The target is bacterial dihydrofolate reductase, the enzyme that reduces dihydrofolate to tetrahydrofolate.

Target sequence: MRISLIVAMTEQRVIGLDGGMPWRISEDLKFFKAVTMAHPIIMGRKTYQSIGSALPGRTNIVVTRETGFEAEDADVVYGLDEALAQAKAFEELWGAEDRPNEVFVIGGAEVYAQAIDGAGRIYVTEVHRELPGDAYFPEFNPDDWAETDRQDREPESEGGPAYSFVILDRKA

Starting minibinder, 74 residues: GSEKLIMKFARKLARFLVEVEKENKPISEEAKELIRKYAEKLKKKFESGEDVDEEEMKREFKEFVRKLREIMAR

Predicted structure:
């Protein structure tokens, strides 16, 4: 069972500003969907509210401290350990035998920070632009991680950022 | 279809199994097979796009839990 983080961030680790993403990259949305489809996805309450609903085709698990919070078509849990237990149980039941079991943490900053030490992979979309932000991906030691894949991409439109799809695997 | 409802029961099954795991009792091969069969039934309904009745899904889940608990008590 692999715990993976999936994140789009600037080189300064910006992942958000004022509850949103300060960039729009349509190929990143497609990549996110392709990688996470049919797997459990774990997110914080603010990320769930920003998306607006449970993402289809994936088991949505929302982590919050708020008692009484309800999310249609998602599980609400009260800590990361509970979220991981639920995600692993679902992935073991619902996963295909011919590919590795994988569960995804999709944000935000606090959930990434709690999960990163237990993660074996980070799917990073590097956004090649310096942008202001108020939410950041946690600092991590690059010596602990090997870059095992990189696909550099041209901006989607004039004035838009270049970006790269990168896979970081935790070193043995 | 009833995809959302079927997924609700798949999540409910997963939550139930997390609670069973906390009990720290061995799970027999018979119990594992019952779990596998129920999960496969849910997957098949989900993949087919079949419309399902919520009250029937509730009854089936209760019957699964009852049977599993009987096997585990042996």
């Amino acid at each position: 069972m692999r715990i993976s983080l999936i994140v789009a961030m600037t080189e300064q680790r910006v992942i958000g500003l004022d509850g949103g993403m300060p960039w729009r990259i349509s190929e990143d949305l497609k990549f996110f969907k392709a990688v996470t489809m049919a797997h459990p996805i774990i997110m914080g309450r603010k990320t769930y509210q920003s998306i607006g609903s449970a993402l289809p085709g994936r088991t949505n698990i929302v982590v919050t401290r708020e008692t009484g919070f309800e999310a249609e078509d998602a599980d609400v849990v009260y800590g990361l350990d509970e979220a991981l237990a639920q995600a692993k149980a679902f992935e073991e039941l619902w996963g295909a035998e011919d590919r590795p079991n994988e569960v995804f943490v999709i944000g935000g900053a606090e959930v990434y920070a709690q999960a990163i030490d237990g993660a074996g992979r980070i799917y990073v979309t590097e956004v090649h632009r310096e942008l202001p932000g108020d939410a950041y991906f946690p600092e991590f030691n690059p010596d602990d991680w090997a870059e095992t894949d990189r696909q550099d991409r041209e901006p989607e439109s004039e004035g838009g950022p270049a970006y790269s799809f990168v896979i970081l695997d935790r070193k043995a | 279809g009833s995809e959302k409802l079927i997924m609700k029961f798949a999540r409910k099954l997963a939550r139930f199994l997390v609670e069973v795991e906390k009990e720290n009792k061995p799970i027999s091969e018979e119990a594992k097979e019952l779990i596998r069969k129920y999960a496969e039934k849910l997957k098949k309904k989900f993949e087919s796009g079949e419309d399902v009745d919520e009250e029937e899904m509730k009854r089936e889940f209760k019957e699964f839990v009852r049977k599993l608990r009987e096997i585990m008590a042996r």

The site centres on a target helix bearing the hydrophobic Ala85, Ala89, Phe90, Leu93 and Trp94, with the acidic Asp73 and Asp75 nearby. The binder's first helix covers the hydrophobic patch with Met7, Ala10, Leu13, Ala14, Leu17 and Val18, while its Lys4, Arg11 and Arg15 pair with the aspartates. Its second helix sets Leu42, Lys43 and Phe46 against target Trp94. Every structure and outcome here comes from computation, not measurement.

Each mutant is compared with the working design, the best so far, which is initially the starting sequence.

Problem: What does M7F+R11E+A14V+L42Y do to the strength of the complex?

Solution: It is predicted to weaken it greatly, and the mutant is dropped. No reliable pose emerges. Binder Arg11 forms a salt bridge with target Asp75, so glutamate there plausibly turns attraction into repulsion, but the three bulkier side chains near target Phe90 and Trp94 could also be responsible.

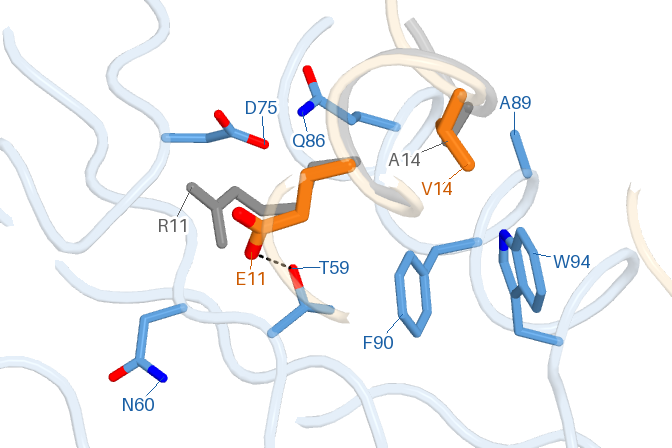
R11E and A14V near target Asp75, Ala89 and Phe90, with old side chains gray, new ones orange and target residues blue. The close-ups each come from a single predicted structure, whose polar contacts are dashed; the description keeps to bonds found in a majority of the models.

Problem: If A14V+L17W+V18A+F46L goes into the binder, is the complex more or less stable?

Solution: Less stable, by prediction. Binder Val14 meets target Gln86, Phe90 and Trp94, and the new Trp17 hydrogen-bonds to target Glu92. However, binder Ala18 only grazes target Ala85, Leu46 loses the contact with target Trp94, and the unchanged Met7 and Ala10 come away from target Phe90. These losses seem to outweigh the gains.

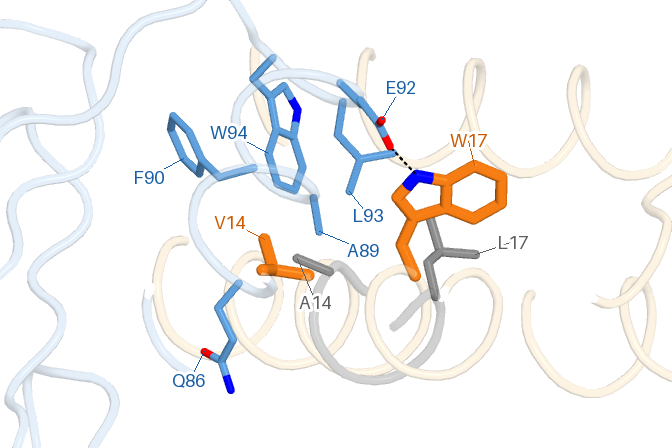
A14V and L17W beside target Ala89, Phe90, Glu92 and Leu93.

Problem: A quick check on K4M+L13F+A39P+L42A: gain, loss, or wash?

Solution: A large predicted loss. The binder cannot be placed with confidence. Its Met4 cannot keep lysine's salt bridge to target Asp73, its Ala42 offers target Trp94 less surface than leucine, and proline may disrupt its second helix.

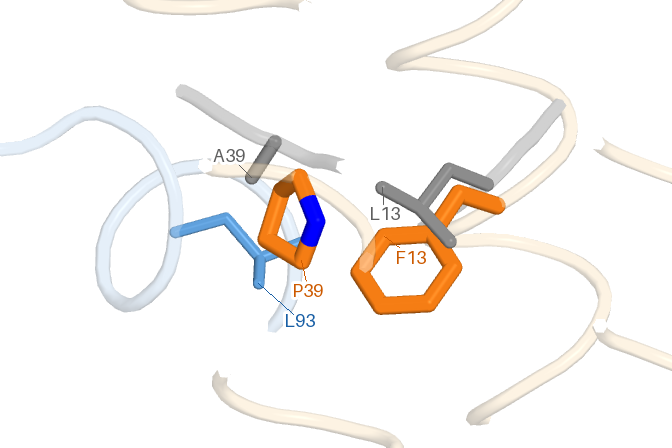
L13F and A39P beside target Leu93.

Problem: Is L17M+F46M preferred over the working design for engaging the target?

Solution: No, the working design is expected to bind better. Binder Met17 only brushes target Leu93, where leucine sits firmly, and both Met46 and the unchanged Met7 lose hold of target Trp94. Flexible methionines apparently fit positions 17 and 46 less well, despite being hydrophobic.

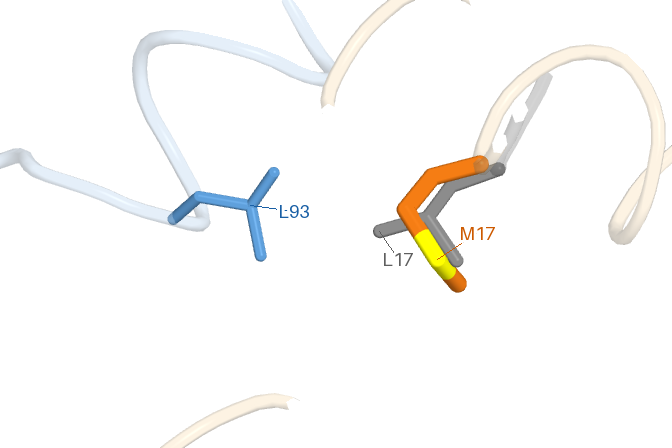
L17M beside target Leu93.

Problem: How does A10H+V18A affect the strength of the complex?

Solution: It weakens the modelled complex sharply. Binder Ala10 lies against target Phe90 and Trp94, where a larger, more polar histidine may not fit, and shortening Val18 may cost its contact with target Ala85. There is no dependable pose to confirm either idea.

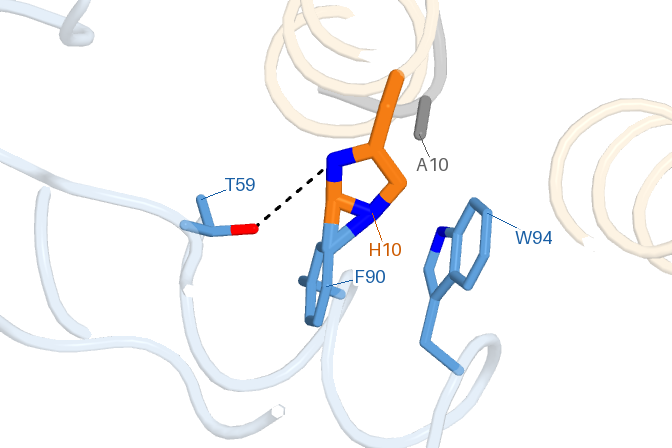
A10H among target Thr59, Phe90 and Trp94.

Problem: With R15Y+V18T in the binder, is the complex more or less stable?

Solution: Much less stable in the prediction, which leaves the binder's position uncertain. Tyrosine lacks the charge that pairs binder Arg15 with target Asp75, and threonine puts a hydroxyl where valine touches target Ala85. Either mismatch could contribute.

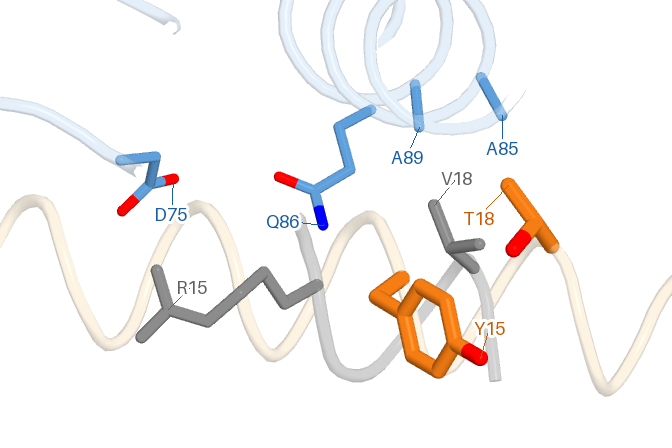
R15Y and V18T near target Asp75, Ala85 and Gln86.

Problem: Is R11E+A14E+R15Q+F46Y a gain, a loss, or a wash?

Solution: A heavy computed loss, with no trustworthy pose. Both binder arginines that pair with target Asp75 disappear, and a charge replaces Ala14 against target Ala89 and Phe90, where burying it is probably costly. The effect of binder Tyr46 cannot be separated out.

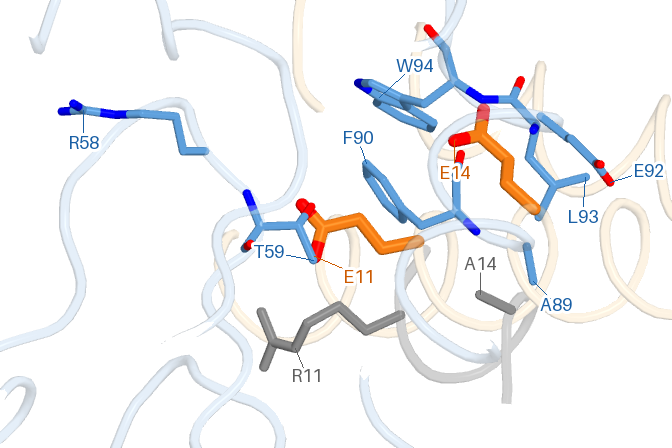
R11E and A14E, laid onto the working design's pose, with target Thr59, Ala89 and Phe90.

Problem: Does M7L+R36K+E40R+L42F engage the target better than the working design?

Solution: Yes, it is predicted to bind better, and it becomes the working design. Binder Leu7 keeps target Trp94 and trades Phe90 for Gly57, while binder Phe42 brings an aromatic ring to that tryptophan. Binder Lys36 forms a salt bridge with target Glu92, where arginine has no lasting partner; position 40 stays out of contact. The new charge pair and ring packing plausibly outweigh some lost contacts, such as binder Leu13 with target Leu93. Binder Glu21 also now lies near the like-charged target Glu92.

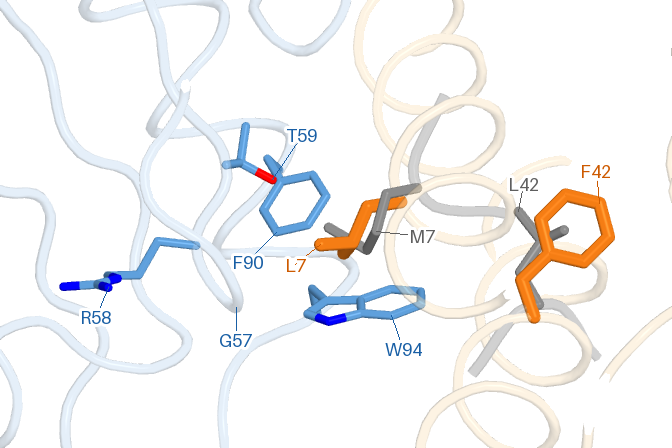
M7L and L42F with target Gly57, Phe90 and Trp94.

Problem: What does L7F+V18Q do to the strength of the complex?

Solution: It weakens it, according to the model. Binder Phe7 adds target Arg58 and Phe90 to leucine's contacts, and binder Gln18 keeps target Ala85 while reaching Ala89 and hydrogen-bonding to Gln86. The contacts do not explain the decline, a reminder that touching more residues need not help.

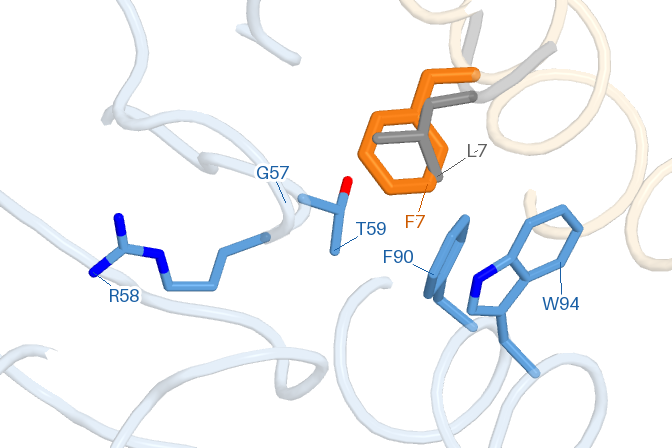
L7F among target Gly57, Arg58, Phe90 and Trp94.

Problem: If the binder takes R15Q+F46N, does the complex become more or less stable?

Solution: Far less stable, as computed. Binder Gln15 merely skims target Asp75, with no salt bridge. Binder Asn46 still meets target Trp94, but a small polar amide is probably a poor substitute for a phenyl ring. Binder Ala10 also parts from target Phe90.

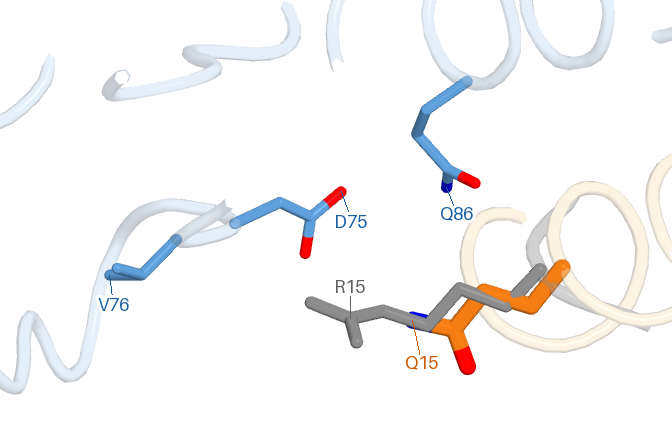
R15Q near target Asp75, Val76 and Gln86.

Problem: A quick check on E3W+A39L: gain, loss, or wash?

Solution: A large loss is predicted. Binder Trp3 finds new contacts at target Pro56 and Gly57, and Leu39 touches target Leu93 as alanine does. Meanwhile, binder Leu17 leaves target Ala89 and binder Val18 leaves target Ala85, suggesting that the added bulk tilts the first helix away.

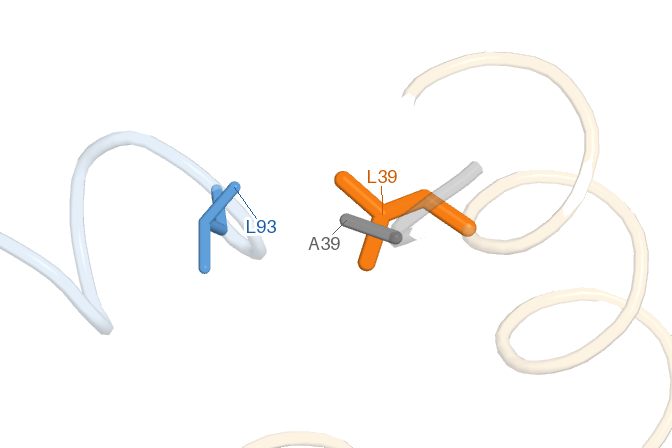
A39L beside target Leu93.

Problem: Is L13N+A14L+V18I+F42A preferred over the working design?

Solution: No, the working design is predicted to bind far better. The mutant has no convincing placement. Leucine may crowd the space binder Ala14 occupies against target Ala89 and Phe90, while F42A removes a ring from beside target Trp94. The other two substitutions may share the blame.

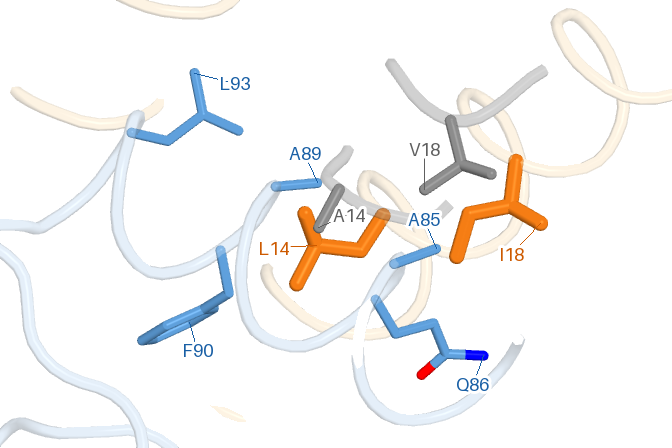
A14L and V18I along target Ala85, Ala89 and Phe90.

Problem: How does R15K+E21K affect the strength of the complex?

Solution: It strengthens the modelled complex, and both substitutions enter the working design. Binder Lys15 preserves the salt bridge to target Asp75. At binder position 21, lysine replaces a negative charge near target Glu92 with a salt bridge to it. That reversal is the likelier cause, although neither substitution is tested alone.

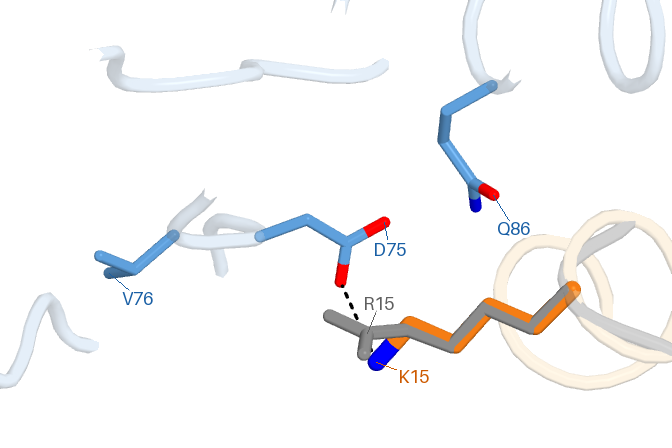
R15K near target Asp75, Val76 and Gln86.

Problem: With I6F+A14Q+I35Y+F42M in the binder, is the complex more or less stable?

Solution: It is expected to be much less stable, and no clear binding arrangement appears. Glutamine may be too large and polar for binder position 14. The mutant also alters binder Ile35, which rests on target Leu93, and removes the Phe42 ring from target Trp94, so the cause remains open.

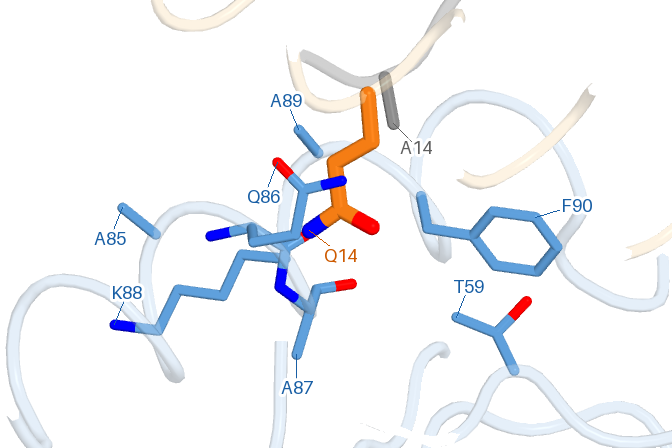
A14Q, laid onto the working design's pose, with target Gln86, Ala89 and Phe90.

Problem: Is I6V+K36R+F42L+F46E a gain, a loss, or a wash?

Solution: A large computed loss. Binder Arg36 fails to keep lysine's salt bridge to target Glu92, and binder Lys4 loses its bridge to target Asp73. Binder Val6, Leu42 and Glu46 all touch target Trp94, and the glutamate hydrogen-bonds to it, but that may not repay the cost of putting a charge against a hydrophobic surface.

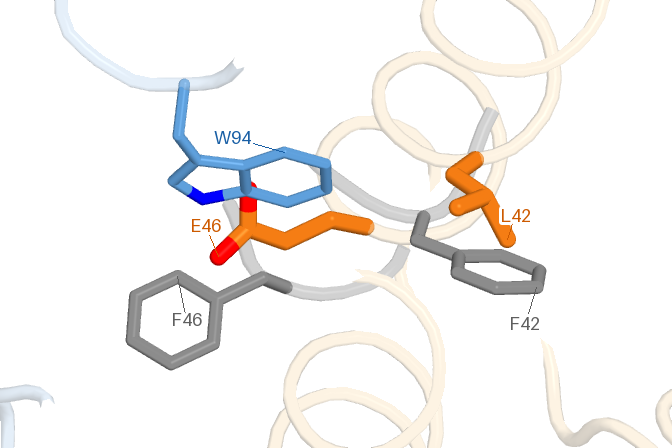
F42L and F46E around target Trp94.

The best design overall carries M7L+R15K+E21K+R36K+E40R+L42F. Its interface is modelled with confidence, and it is predicted to bind far better than the start.

Final sequence: GSEKLILKFARKLAKFLVEVKKENKPISEEAKELIKKYARKFKKKFESGEDVDEEEMKREFKEFVRKLREIMAR

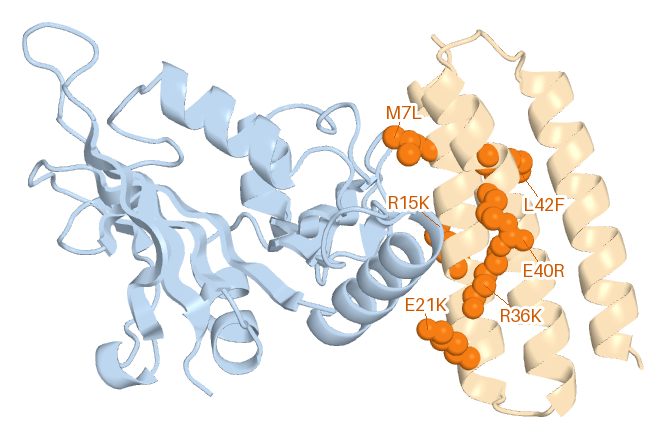
The whole final complex, with the target pale blue, the binder pale orange and side chains that differ from the start as orange spheres.

The predictions favor a closely fitted hydrophobic centre, though every mutant combines substitutions, so preferences at single positions are inferences. Binder Leu7, Phe42, Lys43 and Phe46 surround target Trp94; binder Leu17, Ile35 and Ala39 cover target Leu93; and binder Val18 meets target Ala85. Binder Ala10 and Ala14, against target Phe90, are best kept small, since every mutant enlarging either fares worse.

Around this centre, the predictions favor positive charges facing the target's acids: binder Lys4 for Asp73, Arg11 and lysine or arginine at 15 for Asp75, and Lys21 and Lys36 for Glu92. They disfavor removing or reversing these charges, replacing binder Phe46 or Val18, shrinking Phe42, and adding bulk that wins new contacts at the expense of existing packing.